The target is the Crinkler effector protein N-terminal domain-containing protein of Rhizophagus irregularis.

Target sequence: MPPKKAPIYCLVNGDPENSVFGIKYDKNTTVDELKEIIYTKKKNAFADIDYPDLTLYKVNINLNTDNPQRTALTTPNATIVGDFGGQVLRPMDNIEEKFPTPANGHIHVIVDVPAVPATIGK

Starting binder sequence: DELEEIILRRTIRSFREAIENYKESKEYGMPEYIIELQKKFTIELKELVKELKKRRKERRLKENN

Here is the predicted structure of the unmutated complex.
């Protein structure tokens, strides 16, 4: 039997690094489906948005070693692209194609929740 | 009341999620410091659920008197 496939580990942008969570997927799973799974799993975190409003970024943050990306997780002004090298995932991208060999002890996806627009009067 | 019940339900959900994350992190080889922090978080949530249930029980006893 082949080894059990490791999940894709995700972190909501701004959460502490111990809040990482794994998402299981299959060969047909798309980024759009991953958004829906994340939304359902972390429903307390996403009270005022729908799952299509999430933006997912591909990252490769190693939690097994001391490194600048891991340190940036606790840095107040860290940016997803600049500090984590995040690359936006498109809704129709296939997860297995984007993450063919996800490394153990890494964060693979940063979940970005859109800022609530400054809604004037409403 | 309805608000306190909503808070209790959400806290129980968070506790279940935290347990699942802790178990998965152990199985899939997250670093030990992550696993220990997640363990502490599950304990904190368990205690919070107990406190919220205690408050609900005390309120219901007052309503019956």
């Amino acid at each position: 039997m082949p080894p059990k496939k490791a999940p894709i580990y995700c972190l909501v942008n701004g959460d502490p690094e111990n809040s990482v969570f794994g998402i299981k997927y299959d060969k047909n799973t798309t980024v759009d489906e991953l958004k829906e799974i994340i939304y359902t799993k972390k429903k307390n975190a996403f009270a005022d948005i729908d799952y299509p409003d999430l933006t997912l970024y591909k990252v490769n943050i190693n939690l097994n070693t001391d490194n600048p990306q891991r340190t940036a997780l606790t840095t107040p002004n860290a940016t997803i692209v600049g500090d984590f090298g995040g690359q936006v995932l498109r809704p129709m991208d296939n997860i297995e194609e984007k993450f063919p060999t996800p490394a153990n002890g890494h964060i693979h996806v940063i979940v970005d929740v859109p800022a609530v627009p400054a809604t004037i009067g409403k | 009341d309805e608000l306190e019940e909503i808070i209790l339900r959400r806290t129980i959900r968070s506790f279940r999620e935290a347990i699942e994350n802790y178990k998965e992190s152990k199985e899939y080889g997250m670093p030990e410091y992550i696993i220990e922090l997640q363990k502490k978080f599950t304990i904190e949530l368990k205690e919070l659920v107990k406190e919220l249930k205690k408050r609900r029980k005390e309120r219901r006893l007052k309503e019956n008197n």

All structures and binding effects described here are computed, not measured.

The first round puts methionine in place of the binder's Glu17, which only grazes target Lys41, Lys42 and Lys43. The swap is predicted to reduce affinity and is dropped. The variant has no reliable placement on the target; losing an acid near three lysines may weaken electrostatic attraction.

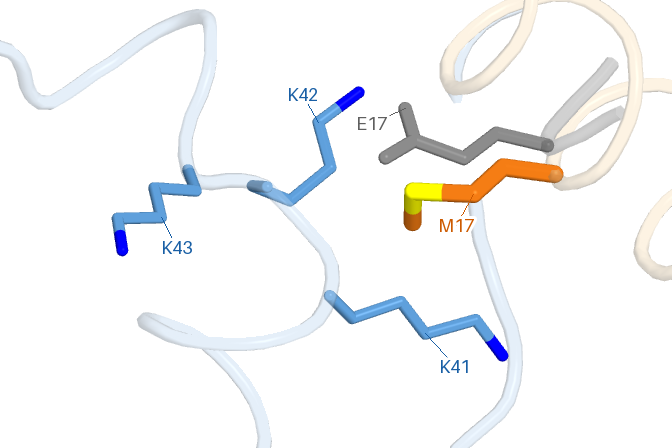
Methionine in place of Glu17 near target Lys41, Lys42 and Lys43, with the old side chain gray, the new one orange and the target blue. Here and below, any dashes link polar atoms that lie close in one sampled model; the description keeps to bonds found in a majority of the models.

Round two puts phenylalanine in place of Ser14, isoleucine in place of Asn21 and methionine in place of Leu37. The original serine hydrogen-bonds to target Asn44, while the other two rest against target Phe21 and Asn18, respectively. With these installed, the binder is expected to prove far inferior, and they are discarded. No dependable pose emerges, and their effects cannot be separated.

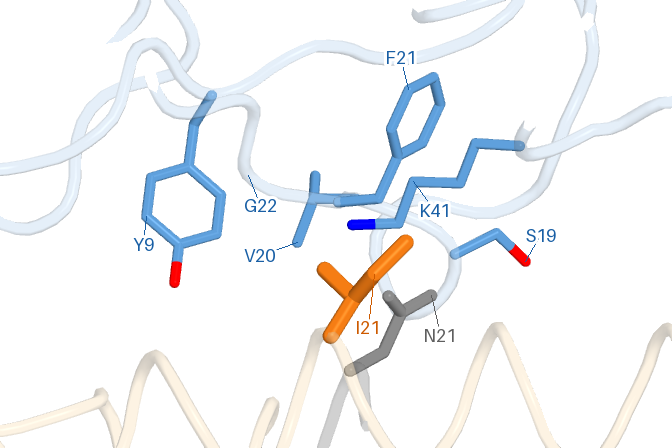
Isoleucine in place of Asn21, overlaid on the earlier pose near target Phe21 and Lys41.

Round three tries phenylalanine in place of Arg13, which brushes target Lys43 and Asn44. According to the prediction, the variant binds much like the running best, which stands. The ring packs against both residues and binder Glu17 pairs with target Lys42, without evident benefit.

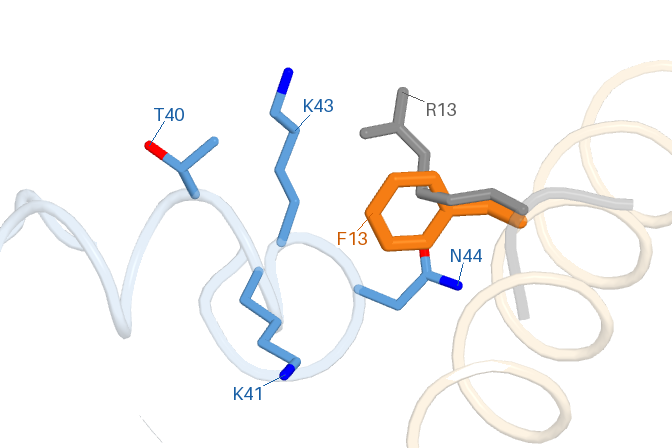
Phenylalanine in place of Arg13 near target Lys43 and Asn44.

Round four combines tyrosine in place of Asn21, which lies against target Phe21, with isoleucine in place of Pro31, a loop residue touching target Leu63 and Asn64. When these are introduced, predicted binding declines sharply, so neither stays. The pose is uncertain; crowding at position 21 or a more flexible loop could be responsible.

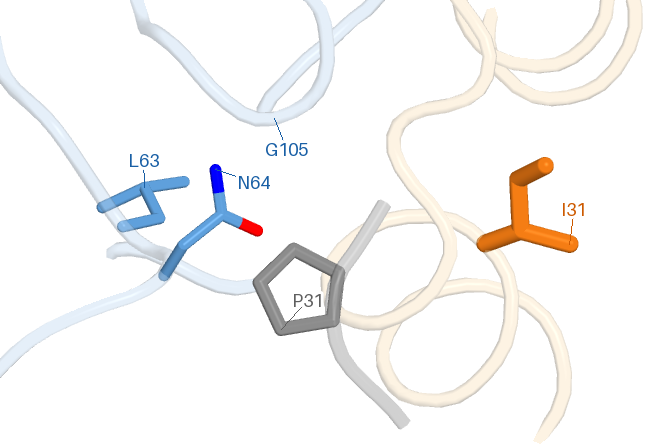
Isoleucine in place of Pro31, overlaid on the earlier pose near target Leu63 and Asn64.

Round five pairs phenylalanine in place of Arg13, at the edge of target Lys43 and Asn44, with aspartate in place of Ser14, which hydrogen-bonds to that asparagine. Relative to the running best, modelled affinity is raised, and both swaps are kept. Asp14 preserves the bond, Phe13 packs on target Lys41 and Lys43, and binder Glu20 forms a salt bridge with Lys41. Since phenylalanine alone was neutral, aspartate appears to contribute, by itself or through the pairing, perhaps by complementing the nearby lysines.

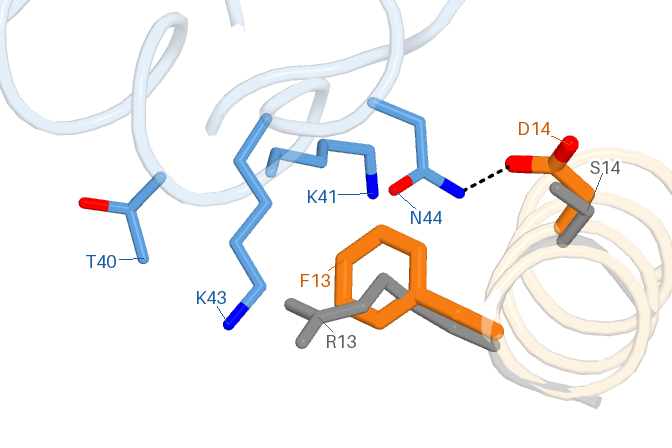
Phenylalanine in place of Arg13 and aspartate in place of Ser14 near target Lys41, Lys43 and Asn44.

Round six puts leucine in place of Arg10, which packs on target Asn44 and bonds to it through the binder's backbone, and valine in place of Phe13, which leans on target Lys41 and Lys43. Afterwards, the binder is predicted to hold on more loosely, and the swaps are dropped. Leu10 retains only the backbone bond, Val13 scarcely reaches Asn44, and the Glu20 salt bridge disappears. The shorter side chains probably cover this patch less well.

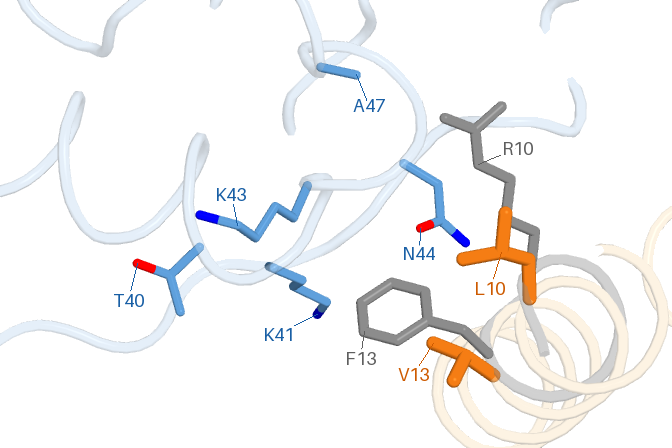
Leucine in place of Arg10 and valine in place of Phe13 near target Lys41, Lys43 and Asn44.

Round seven tests phenylalanine in place of Tyr33 and leucine in place of Gln38. The tyrosine packs on target Glu17 and Arg70 and hydrogen-bonds to the latter; the glutamine bonds to the target backbone at Asn18 and Val20. The pair is computed to be strongly affinity-reducing and is set aside. No credible complex results, plausibly because neither new side chain can form hydrogen bonds.

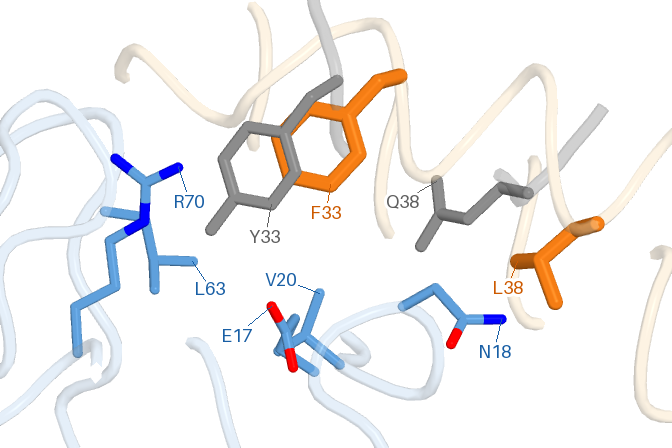
Phenylalanine in place of Tyr33 and leucine in place of Gln38, overlaid on the earlier pose near target Glu17, Asn18, Val20 and Arg70.

Round eight puts alanine in place of Glu24, whose backbone bonds to target Tyr9, and glutamine in place of Glu27, which forms a salt bridge with target Lys4. With both installed, the model gives a much inferior binder, and neither is retained. The pose is unreliable; lost bulk at 24 or lost charge at 27 may explain it.

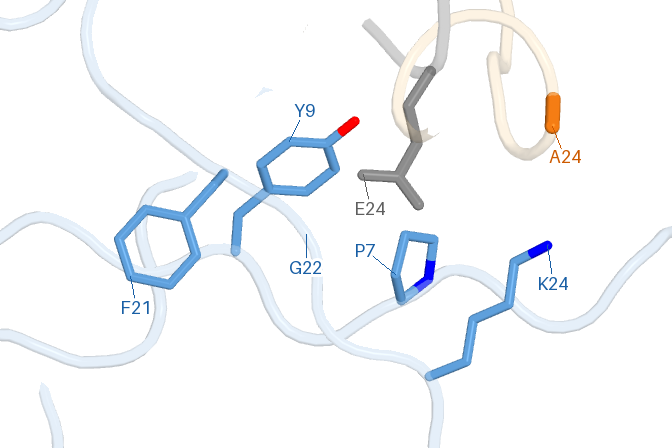
Alanine in place of Glu24, overlaid on the earlier pose near target Pro7, Tyr9 and Lys24.

Round nine tries methionine in place of Glu24, again the residue whose backbone bonds to target Tyr9. According to the prediction, this variant binds better, and it becomes the running best. Met24 keeps that bond and packs on target Pro7, Gly22 and Lys24, while binder Asn21 and Ser25 gain hydrogen bonds to target Lys41 and Tyr9, respectively. A long nonpolar side chain likely suits the surface formed by proline, glycine and the lysine's hydrocarbon stem.

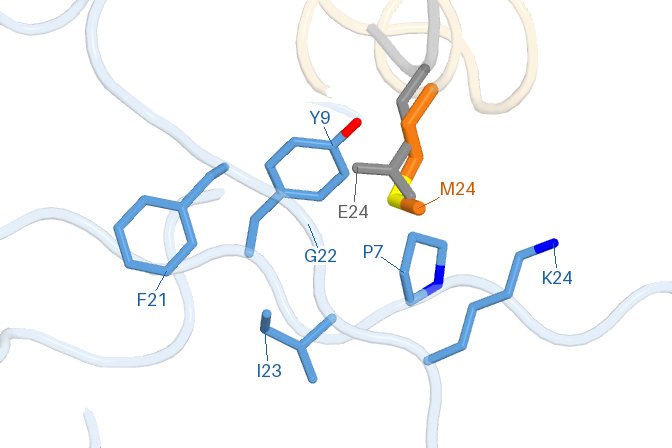
Methionine in place of Glu24 near target Pro7, Tyr9, Gly22 and Lys24.

Round ten puts glycine in place of Leu37, which rests on target Asn18. When it is introduced, predicted binding holds steady, and leucine stays. Glycine hardly reaches Asn18, suggesting that this packing adds little, although contact shifts along the binder's first helix could compensate.

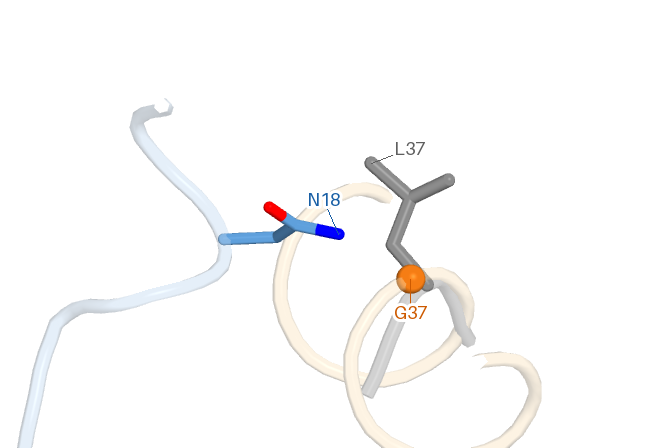
Glycine in place of Leu37 near target Asn18.

Round eleven considers glutamine in place of Ser25, which hydrogen-bonds to target Tyr9 through both backbone and side chain. Modelled affinity is greatly lowered, and the swap is dropped. Gln25 packs on Tyr9 and bonds to the target's Val20 backbone, but the bonds from binder Asn21 to target Lys41 and binder Gln38 to target Asn18 vanish. The larger residue probably disturbs a close fit.

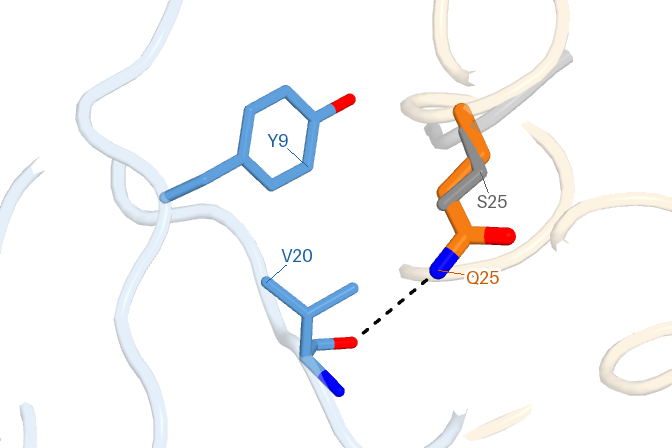
Glutamine in place of Ser25 near target Tyr9 and Val20.

Round twelve puts methionine in place of binder Glu17, which packs on target Lys41 and pairs with Lys42, and histidine in place of Tyr33, which packs on and bonds to target Glu17 and Arg70. After these swaps, the binder is expected to hold on about as tightly as the running best, so they are not adopted. Met17 keeps only the packing, and His33 only the hydrogen bonds. Histidine may offset a cost of methionine, or that cost may have faded in this background.

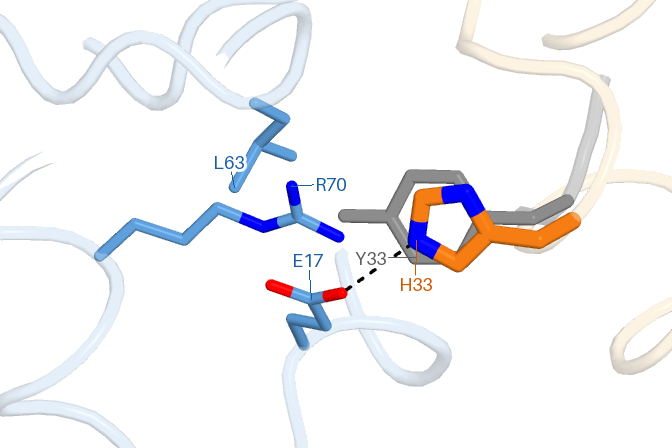
Histidine in place of Tyr33 near target Glu17, Leu63 and Arg70.

Round thirteen tests lysine in place of Glu32, which has no lasting contact with the target. The swap is predicted to be affinity-neutral and is not kept. Lysine also finds no stable partner, which likely explains the tolerance of a reversed charge.

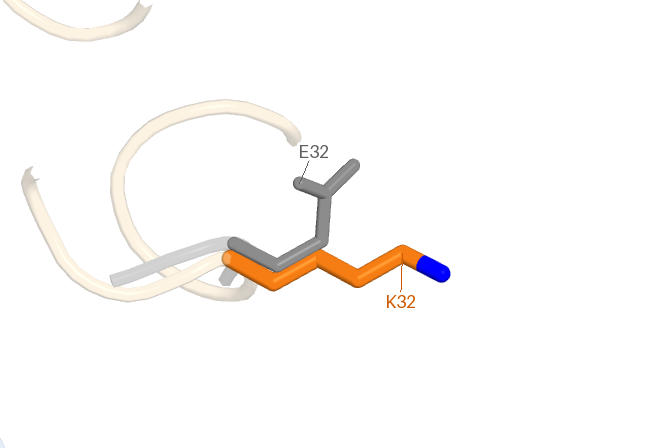
Lysine in place of Glu32, with no target residue close enough to draw.

Round fourteen puts serine in place of Glu20, lysine in place of Met24 and arginine in place of Tyr28. The glutamate pairs with target Lys41, the methionine covers target Pro7, Gly22 and Lys24, and the tyrosine covers target Lys4, Ala6, Pro7 and Lys24. With these installed, the binder is expected to prove markedly inferior, and all are discarded. No convincing pose is found; added positive charge may be unwelcome among the target's lysines.

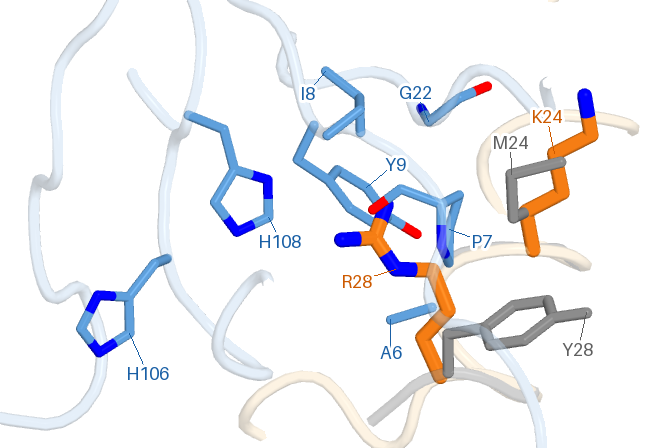
Lysine in place of Met24 and arginine in place of Tyr28, overlaid on the earlier pose near target Ala6, Pro7 and Gly22.

Round fifteen tries histidine in place of Arg10, leucine in place of Met30 and tyrosine in place of Gln38. In that order, the originals engage target Asn44, Tyr9 with Gly105, and the backbone of Asn18 and Val20. According to the prediction, the variant binds worse than the running best, which remains. His10 has no persistent contact, Leu30 touches only Tyr9, and Tyr38 bonds only to Val20. Binder Phe13 and Asp14 also lose contacts, suggesting that their end of the helix loosens.

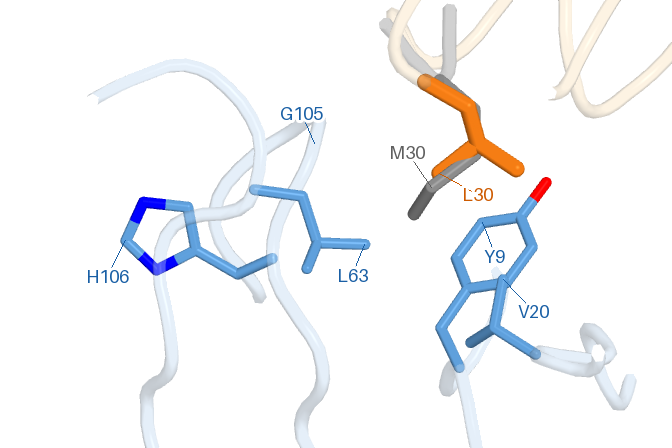
Leucine in place of Met30 near target Tyr9 and Gly105.

Round sixteen puts glutamate in place of Asp14, glutamine in place of Tyr28 and methionine in place of Ile34. The aspartate bonds to target Asn44, the tyrosine lies across target Pro7 and its neighbours, and the isoleucine packs on target Glu17, Asn18 and Leu63. When these are introduced, predicted binding falls steeply, and none is retained. The placement is doubtful; losing the ring's broad packing is one possible cause.

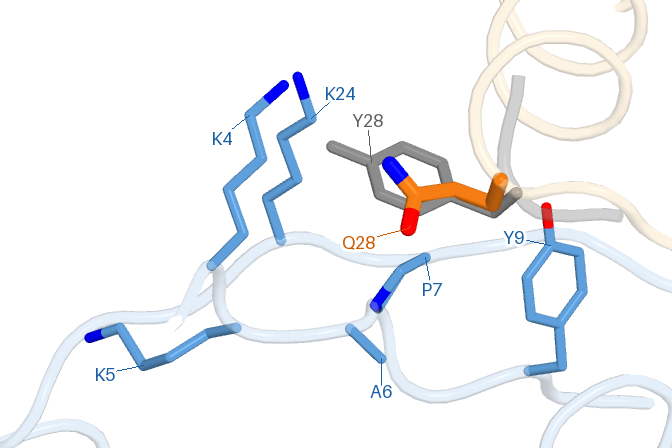
Glutamine in place of Tyr28 near target Lys4, Ala6, Pro7 and Lys24.

Round seventeen considers aspartate in place of Asn21, alanine in place of Ser25 and histidine in place of Tyr33. The asparagine touches target Phe21 and bonds to Lys41, the serine bonds to target Tyr9, and the tyrosine engages target Glu17 and Arg70. Modelled affinity is raised relative to the running best, and all three are kept. Asp21 stays against Phe21 and forms a salt bridge with Lys41, which binder Glu17 now also pairs with as Glu20 lets go. Ala25 retains the backbone bond, and His33 both hydrogen bonds. The new charge pairing may help, but no swap is isolated.

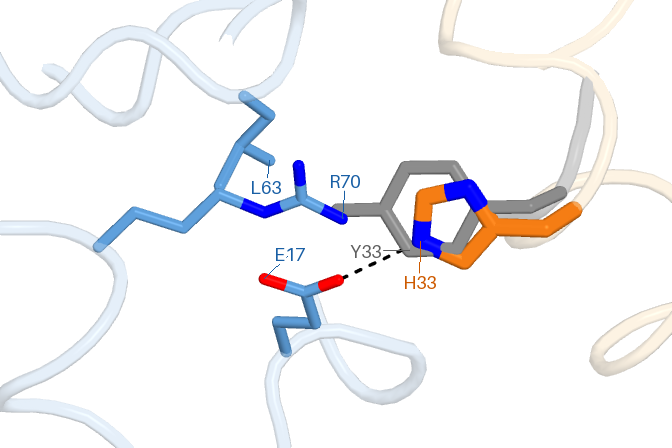
Histidine in place of Tyr33 near target Glu17, Leu63 and Arg70.

This variant is the best overall, with a confidently modelled interface and far better predicted binding than the start. It carries Phe13, Asp14, Asp21, Met24, Ala25 and His33.

Final binder sequence: DELEEIILRRTIFDFREAIEDYKMAKEYGMPEHIIELQKKFTIELKELVKELKKRRKERRLKENN

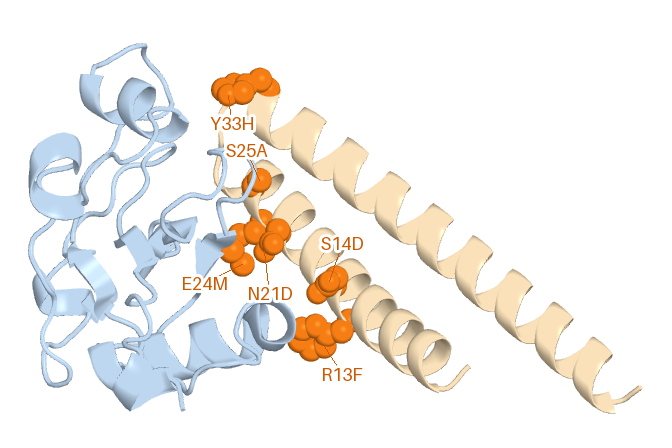
The final complex, with the target pale blue, the binder pale orange and side chains that differ from the start as orange spheres.

The predictions favor a first helix that presents acids at binder positions 14, 17 and 21 to target Asn44 and Lys41, supported by Arg10 and Phe13. Further along, they favor a long nonpolar residue at 24 and an aromatic at 28 over target Pro7, with a small residue at 25 beside target Tyr9. The binder's Met30, Pro31 and Ile34 pack around target Gly105 and Leu63. On the second helix, hydrogen-bonding side chains at 33 and 38 suit target Glu17 and Arg70 and the Asn18 and Val20 backbone. Binder positions 32 and 37 appear tolerant.

The clearest thing to avoid is a larger residue such as glutamine at 25. Evidence from combined swaps also argues, less firmly, against bulky hydrophobic residues at 14 or 21, positive charge at 24 or 28, and purely nonpolar side chains at 33 and 38.